Our target was a NIPSNAP domain-containing protein from Gammaproteobacteria. The site was a helical stretch of its surface, together with neighbouring strands that present arginines and hydrophobic side chains. Against it we compared variants of a 121-residue nanobody.

The target sequence: MKIVELREYRIKPGKTAEWLSWMREELLPYQRSKGMIIIDTYVRQNEDGSDSFIWLREFASESVRQQVYANTYDQWWVTNIRPRVFTLIEEDSISVKLLQPVEL

The starting nanobody: ELQLVESGGGLVQAGGSLTVSCAASGSGFSDYIVGWSRQAPGKERELVAEIKPNGGTHYADTVKGRFTISRDNAKNTLYLQMNSLKPEDTAMYYCAAKRFETEFFKPKEYWGQGTQVTVSG

Predicted structure:
């Protein structure tokens, strides 16, 4: 059963351009190379002046989602990528919701 | 949710070869990063080798060229072929499986009880 992840992160003040540039130039190409399907990406300007990054990722099944995760997120990612994410994204703001696509 | 049982350890002469195996029970073995770690007496556990679902491997520098990790997803089994064994390879060898539920948190880890490999020589 196909799964869509709805993901939302609040970006730290003044970091939106850096986050978007890093996502475009390095993170998304890497994730795509591991089989991740990215549907769309968005920025929402919040009423308090902060920005949130919102994006949708798709997987053909939960088994495929777990395989893509295992191929993408390893000790290298934990050591070299994850710490930098937390210089740009508010860790306590991370939200992930799993959605089932429906045909209307 | 994954249970792991190692086997194949034993006593071997230096320069010899040995294969250790890890049988997995539970669901989803093919979705995990699986690997071997070892711990000698008085030392910290160290990663020996890992293999991803797509077949990608990583080896510790101390074992590169001598050890080969492989997996058989149809049999839910992980293998470590150890060649050109040295006395310093003597350790308890542990099978482990890792699953990331998000890219932000530590993976869930499942560990076996270990199998002893002793290299005399």
């Amino acid at each position: 059963m196909k799964i869509v992840e709805l993901r939302e992160y609040r970006i730290k003040p003044g970091k939106t351009a850096e986050w978007l540039s890093w996502m475009r130039e390095e993170l998304l190409p890497y994730q795509r190379s591991k089989g991740m399907i990215i549907i769309d990406t968005y920025v929402r300007q919040n009423e308090d002046g902060s920005d949130s990054f919102i994006w949708l990722r798709e997987f053909a099944s939960e088994s495929v989602r777990q395989q893509v995760y295992a191929n993408t997120y390893d000790q290298w990612w934990v050591t070299n990528i994850r710490p930098r994410v937390f210089t740009l994204i508010e860790e306590d703001s991370i939200s992930v919701k799993l959605l089932q696509p429906v045909e209307l | 949710e994954l249970q792991l049982v190692e086997s194949g350890g034993g006593l071997v002469q230096a320069g010899g070869s040995l294969t250790v195996s890890c049988a997995a029970s539970g669901s989803g073995f093919s979705d995990y990063i699986v690997g071997w770690s070892r711990q000698a007496p008085g030392k910290e556990r160290e990663l020996v080798a890992e293999i991803k679902p797509n077949g990608g491997t990583h080896y510790a520098d101390t074992v590169k060229g001598r050890f080969t990790i492989s997996r058989d997803n149809a049999k839910n089994t992980l293998y470590l072929q150890m060649n050109s064994l040295k006395p310093e390879d003597t350790a308890m060898y542990y099978c482990a499986a890792k699953r990331f539920e998000t890219e932000f948190f530590k993976p869930k880890e499942y560990w076996g009880q270990g199998t002893q490999v002793t290299v005399s020589g």

Nothing here was measured: every structure and every effect on binding is a computed, presumably reasonable, guess. Residues are numbered sequentially along each chain, with no antibody numbering scheme.

At the start, the binder's CDR1 and CDR2 lay along the target between S63 and D74, while CDR3 reached over to the strands. Each mutant was built on the best design up to that point, which I'll call the working design.

## Mutant 1: K52N+R99Q+E101W

The binder bearing K52N+R99Q+E101W was predicted to underperform the working design. In CDR2, K52 had formed a salt bridge with target D74 and a hydrogen bond to the backbone of target N71, despite the like charge of target K34 nearby. In CDR3, R99 had rested against target Q66, while E101 only grazed target R65 and Y69. The mutant could not be placed reliably, and we can't blame any single mutation.

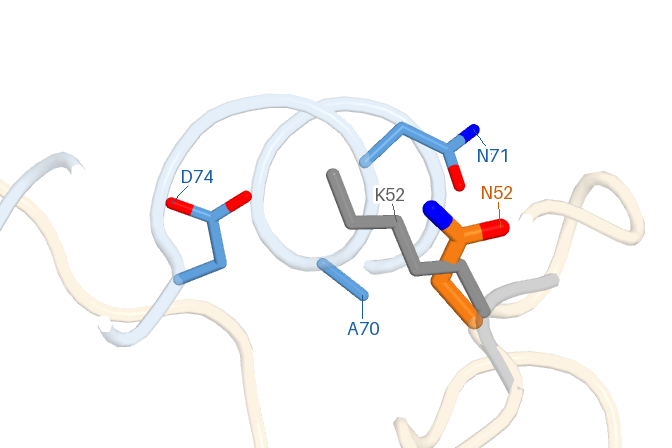
K52N, overlaid on the earlier pose near target A70, N71 and D74, with the old side chain gray, the new one orange and the target's residues blue. Throughout, dashed lines are the polar contacts of just the one model drawn; the text follows the consensus of the predictions, so the two can differ.

## Mutant 2: N54S

Compared with the working design, the binder carrying N54S showed a predicted loss of affinity. This CDR2 asparagine had leaned on target N71 and hydrogen-bonded to it through its own backbone. Serine has the same backbone, so its smaller side chain may have offered too little packing, though there was no dependable model in which to check.

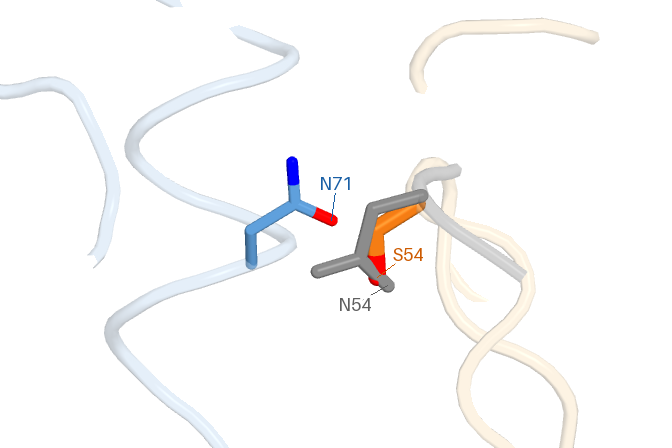
N54S, overlaid on the earlier pose beside target N71.

## Mutant 3: F100R

The F100R mutant was expected to bind less avidly than the working design. In CDR3, F100 had nestled against target Y73, D74 and V78. You might imagine arginine pairing with that aspartate, but no convincing complex emerged. The tyrosine and valine probably made this patch better suited to an aromatic ring than to a flexible, charged chain.

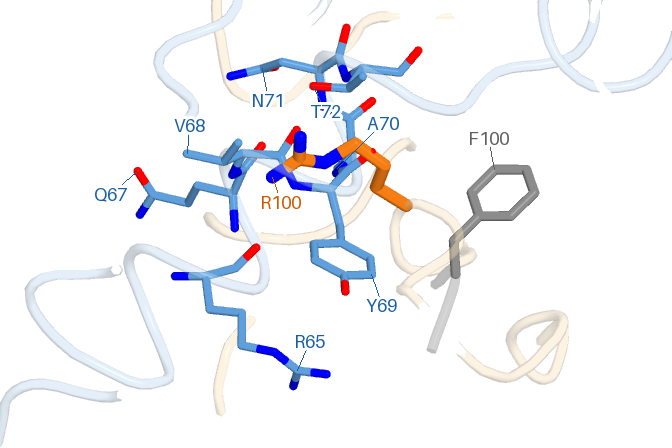
F100R, overlaid on the earlier pose with target R65 and Q67 through T72.

## Mutant 4: I33E+F100L+E101I

The binder was next changed by I33E+F100L+E101I, and predicted binding was impaired. I33, in CDR1, had touched target A70 and D74, so a glutamate there could have put two negative charges together. In CDR3, leucine replaced the ring beside target Y73, and isoleucine replaced a scarcely engaged glutamate. The mutant's position was uncertain, and these effects couldn't be separated.

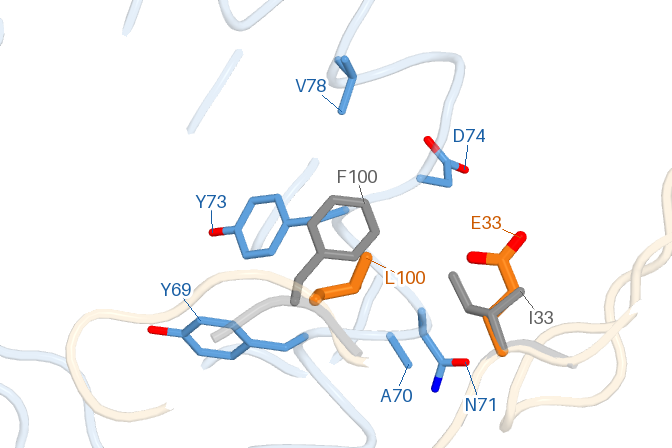
F100L and I33E, overlaid on the earlier pose near target A70, Y73, D74 and V78.

## Mutant 5: E103D

According to the prediction, E103D left the binder about as good at holding the target as before. E103, in CDR3, had made salt bridges with target R7 and R57, hydrogen-bonded to target Y73 and lain against target Y73 and W77. Aspartate, with the same charge but one carbon less reach, kept no lasting contact.

The binder shifted, however. Its R99 gained a salt bridge with target E62, its F100 backbone bonded to target Q66, and its T102 met target V96, while its D31 let go of target Q67. The new contacts may have offset the losses. The working design kept E103.

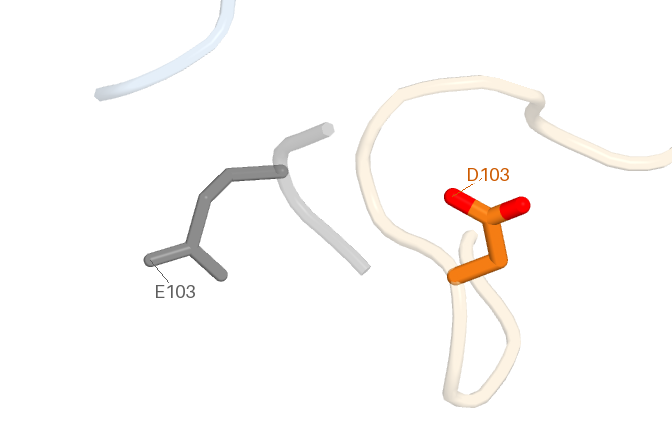
E103D, with the old binder overlaid on the new pose.

## Mutant 6: D31E

D31E yielded a binder predicted to be roughly equivalent to the working design. In CDR1, D31 had hydrogen-bonded to target S63 and Q67 and sat against target Q66 and Q67. The longer glutamate held on to S63 and Q66 but lost Q67, while binder R99 gained a hydrogen bond to target Q66. It looked like an even trade and was not carried forward.

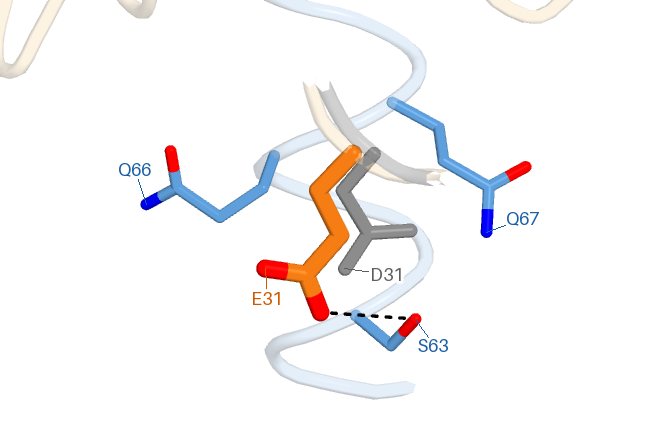
D31E beside target S63, Q66 and Q67.

## Mutant 7: E103P

The binder bearing E103P underperformed the working design in the prediction, with no trustworthy placement on the target. Proline offers no charge to target R7 and R57. It also restricts the backbone and lacks an amide hydrogen, so it may have prevented the kind of adjustment that CDR3 managed with aspartate.

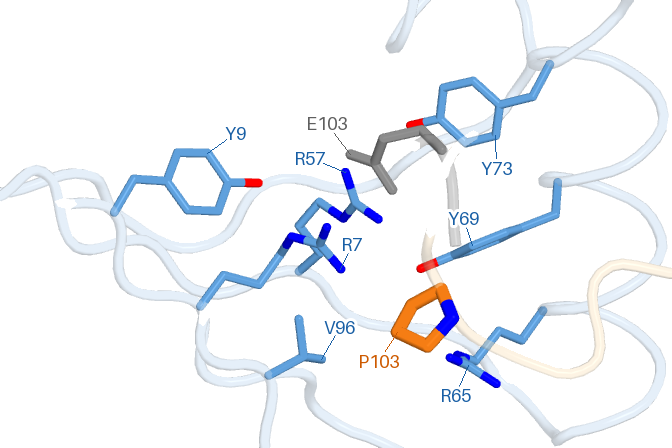
E103P, overlaid on the earlier pose near target R7, R57, Y69 and Y73.

## Mutant 8: D31A

Compared with the working design, the binder carrying D31A showed essentially no change in predicted affinity. Alanine still touched target Q66 and Q67, but the hydrogen bonds to target S63 and Q67 were gone. Perhaps those bonds had only just repaid the cost of drawing a charged aspartate out of water. We stayed with the starting design.

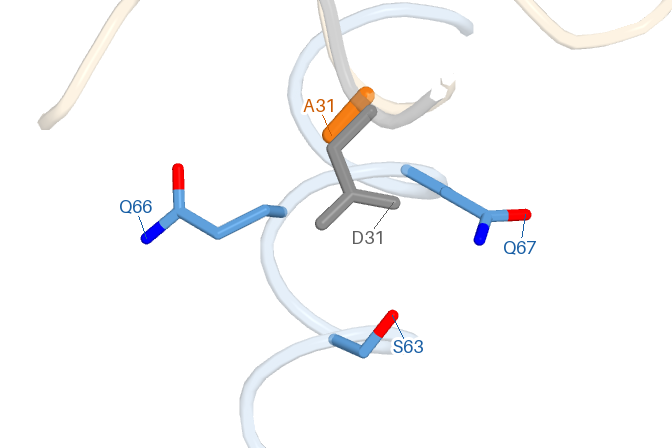
D31A beside target S63, Q66 and Q67.

## Mutant 9: D31N

The D31N mutant was expected to bind more avidly than the working design. Asparagine preserved the aspartate's contacts and added a hydrogen bond to target Q66. Remember that alanine had also removed the charge, without benefit. The likelier advantage was an amide of aspartate's size that could both donate and accept hydrogen bonds among these neutral polar residues. D31N entered the working design.

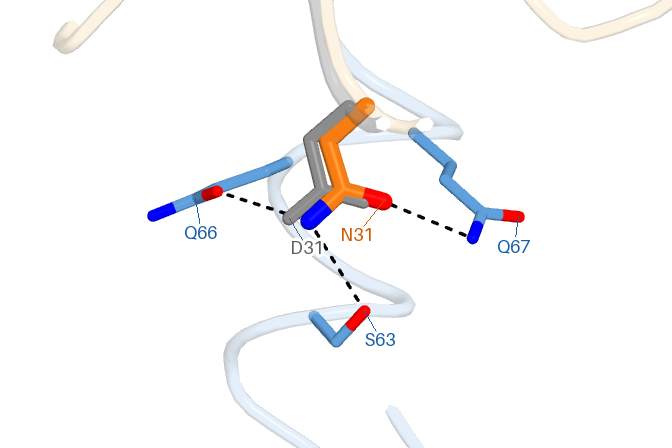
D31N beside target S63, Q66 and Q67.

## Mutant 10: E103K

The binder was then changed by E103K, and what followed was a large predicted impairment. A positive side chain replaced the negative one that had paired with target R7 and R57. No reliable complex was obtained, but trading salt bridges for repulsion is a natural explanation.

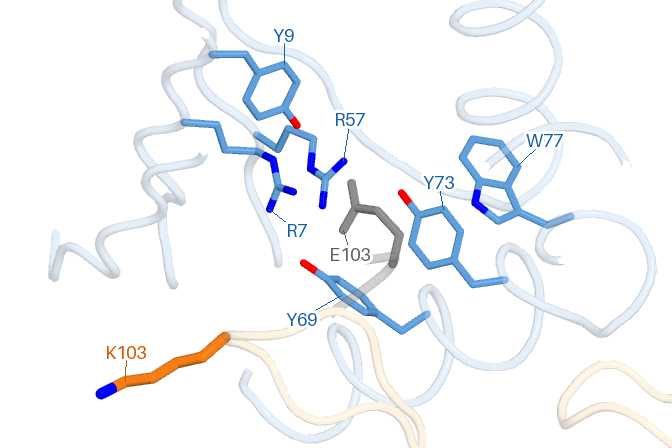
E103K, overlaid on the earlier pose near target R7, R57, Y73 and W77.

## Mutant 11: N31S+K52Y+F104M

According to the prediction, N31S+K52Y+F104M made the binder far worse at holding the target. CDR1 lost its newly added amide, and CDR2 lost the lysine paired with target D74. CDR3 lost the ring seated among target Y9, F86 and I94, a hydrophobic cluster that flexible methionine might fill less well. With all three loops altered and no credible pose, the cause remained open.

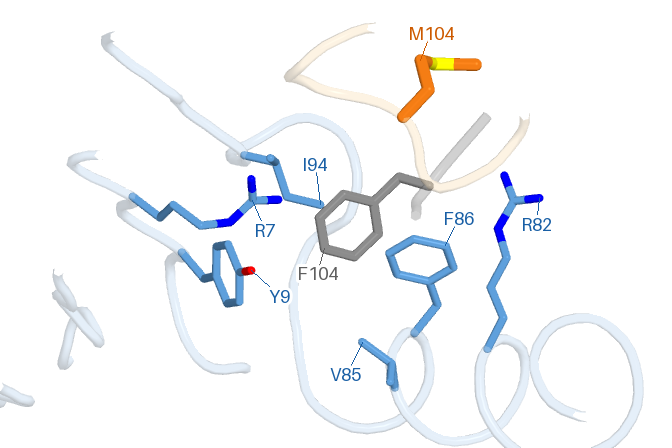
F104M among target Y9, V85, F86 and I94.

## Mutant 12: I33F+P53H+N54S

I33F+P53H+N54S yielded a much looser binder in the prediction. Binder I33 had fitted against target A70 and D74, and P53, in CDR2, against target Q67, A70 and N71. Larger rings might have crowded that surface, and N54S had already been unfavorable alone. The mutant's placement was too uncertain to say more.

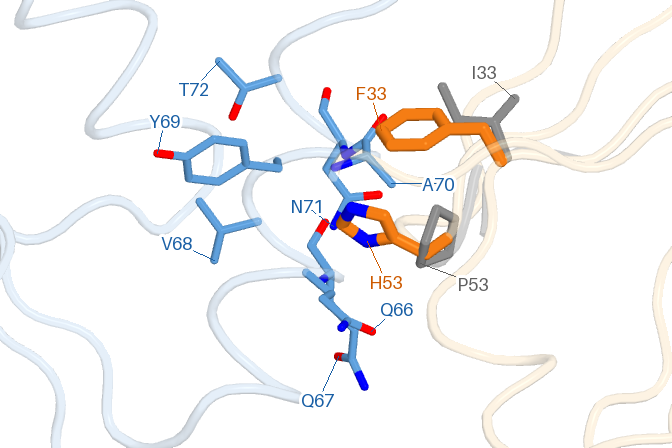
P53H and I33F, overlaid on the earlier pose along target Q66 through T72.

## Mutant 13: T102N

The binder bearing T102N was predicted to outperform the working design. This CDR3 threonine had only brushed target Y69, and asparagine only brushed target R7, Y69 and V96, so its own contacts explained little. But its neighbours changed: the backbones of binder E101 and E103 gained hydrogen bonds to target R65 and R82, respectively, and binder F104 met target W77. Perhaps removing threonine's branch next to the backbone let the loop settle. T102N was carried forward with D31N.

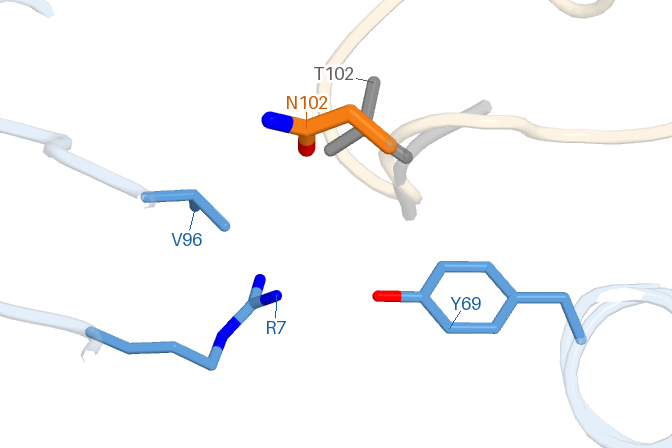
T102N near target R7, Y69 and V96.

## Mutant 14: K52T+N54Y+R99L

Compared with the working design, the binder carrying K52T+N54Y+R99L showed a predicted gain in affinity. The pose shifted, and CDR2 changed partners. Where N54 had touched target N71, Y54 lay across target S63, V64 and Q67, hydrogen-bonding to S63 and, through its backbone, to Q67. Binder T52 also bonded to target Q67, giving up lysine's salt bridge with target D74 but escaping the like charge of target K34.

In CDR3, L99 stayed against target Q66 without arginine's hydrogen bond. Binder N31 moved off target Q66 and onto target E62 and S63. This comparison alone couldn't divide the credit, and all three mutations joined the working design.

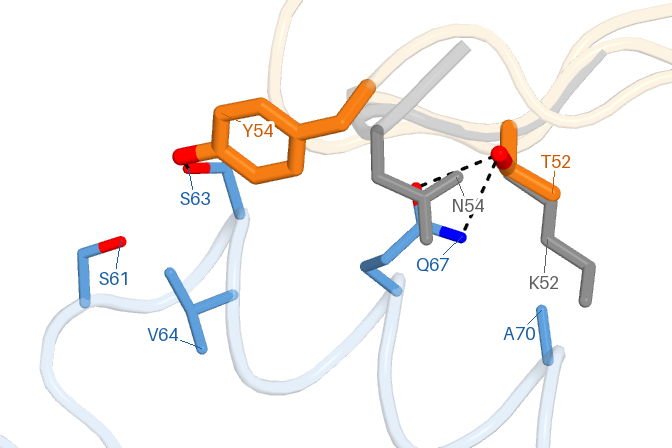
K52T and N54Y near target S63, V64 and Q67, with the old binder overlaid on the new pose.

## Mutant 15: Y54N

The Y54N mutant was expected to bind far less avidly than the working design. The restored asparagine returned to target N71, the pose shifted again, and binder T52 lost its bond to target Q67. This reversal isolated the tyrosine: alongside T52 and L99, it mattered greatly, probably because its broad ring and hydrogen bonds anchored CDR2 on the helix. Y54 stayed.

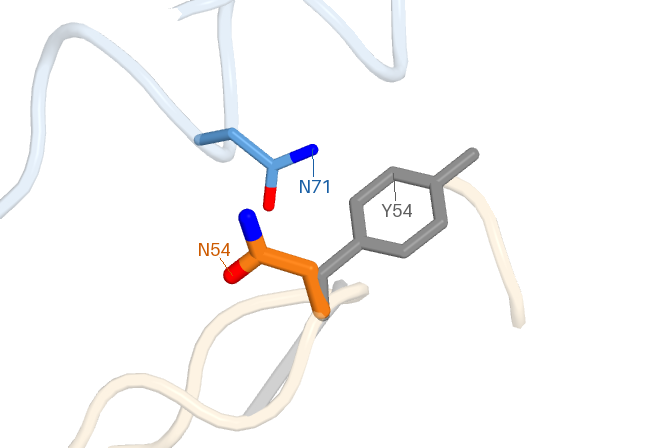
Y54N beside target N71, with the old binder overlaid on the new pose.

## Mutant 16: E103D

The binder was changed by E103D once more, and predicted binding was severely impaired. By now E103 hydrogen-bonded to target Y69 as well as Y73, while still bridging target R7 and R57. Earlier, aspartate had been tolerated with a change of pose, but here no dependable alternative appeared. I'd infer that it was too short in both settings, and that only the earlier binder could compensate.

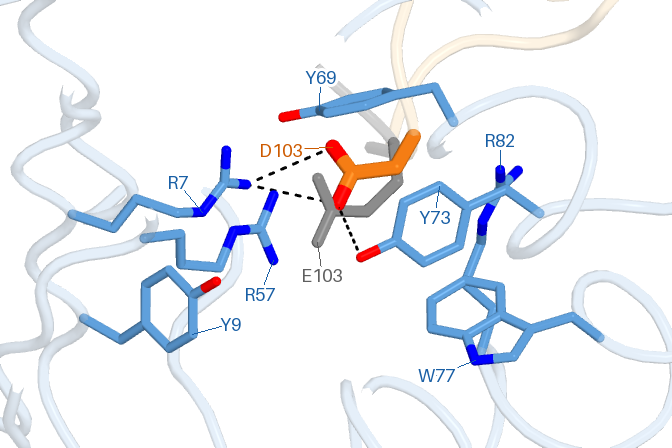
E103D among target R7, R57, Y69, Y73 and W77.

## Mutant 17: E103F

According to the prediction, E103F made the binder much worse at holding the target. The aromatic neighbours, target Y69, Y73 and W77, might seem to welcome another ring. But phenylalanine can neither pair with the arginines nor hydrogen-bond to the tyrosines as glutamate did, which may be why no convincing complex emerged.

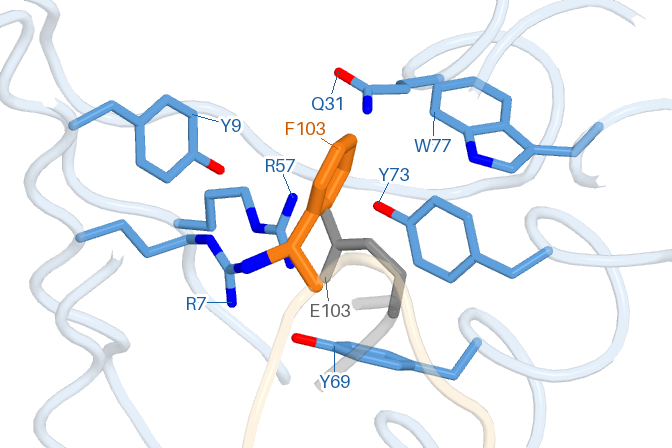
E103F among target R7, R57, Y69, Y73 and W77.

## Mutant 18: I33T+L99D+N102D

I33T+L99D+N102D yielded a binder predicted to be far looser than the working design. Binder I33, L99 and N102 had rested on target A70, Q66 and V96, respectively. Each became more polar, and the new aspartates brought extra negative charge to a loop already carrying E101 and E103. Poorer packing or repulsion within CDR3 could have contributed, but without a reliable pose or separate mutants we couldn't tell.

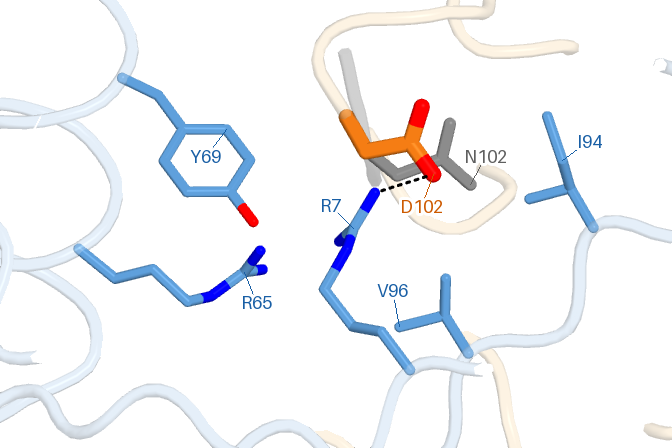
N102D near target R7, R65, Y69, I94 and V96.

## What the predictions favored

The best design overall was mutant 14, carrying D31N+K52T+N54Y+R99L+T102N relative to the start. It was predicted to bind far better than the starting nanobody, with a confidently modelled interface.

Its sequence: ELQLVESGGGLVQAGGSLTVSCAASGSGFSNYIVGWSRQAPGKERELVAEITPYGGTHYADTVKGRFTISRDNAKNTLYLQMNSLKPEDTAMYYCAAKLFENEFFKPKEYWGQGTQVTVSG

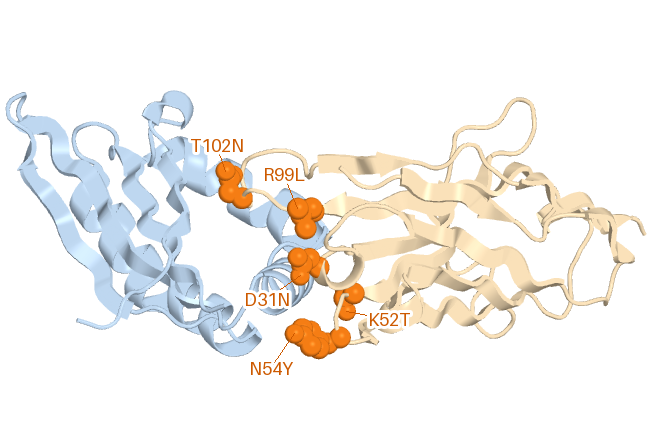
The whole final complex, with the target pale blue, the binder pale orange and the side chains that differ from the start as orange spheres.

So what did this target want? In CDR3, the predictions favored glutamate at 103, with the charge and reach to engage target R7 and R57. Beside it, binder F104 sat among target Y9, W77, V85, F86 and I94, although it was never mutated alone. Phenylalanine was preferred to arginine at binder position 100, and asparagine to threonine at 102.

Along the target helix from E62 to Q67, the predictions favored neutral side chains that could both pack and hydrogen-bond: asparagine at binder position 31 and, especially, tyrosine at 54. Binder T52 and L99 fitted that arrangement, though their individual worth was untested.

The predictions argued against shortening, neutralizing or reversing the charge of binder E103, and against small side chains at 54. More tentatively, since these mutations came in groups, they disfavored replacing binder I33 or P53 and adding acids to CDR3. And as E103D showed, a mutation predicted to be harmless in one design could be costly in another.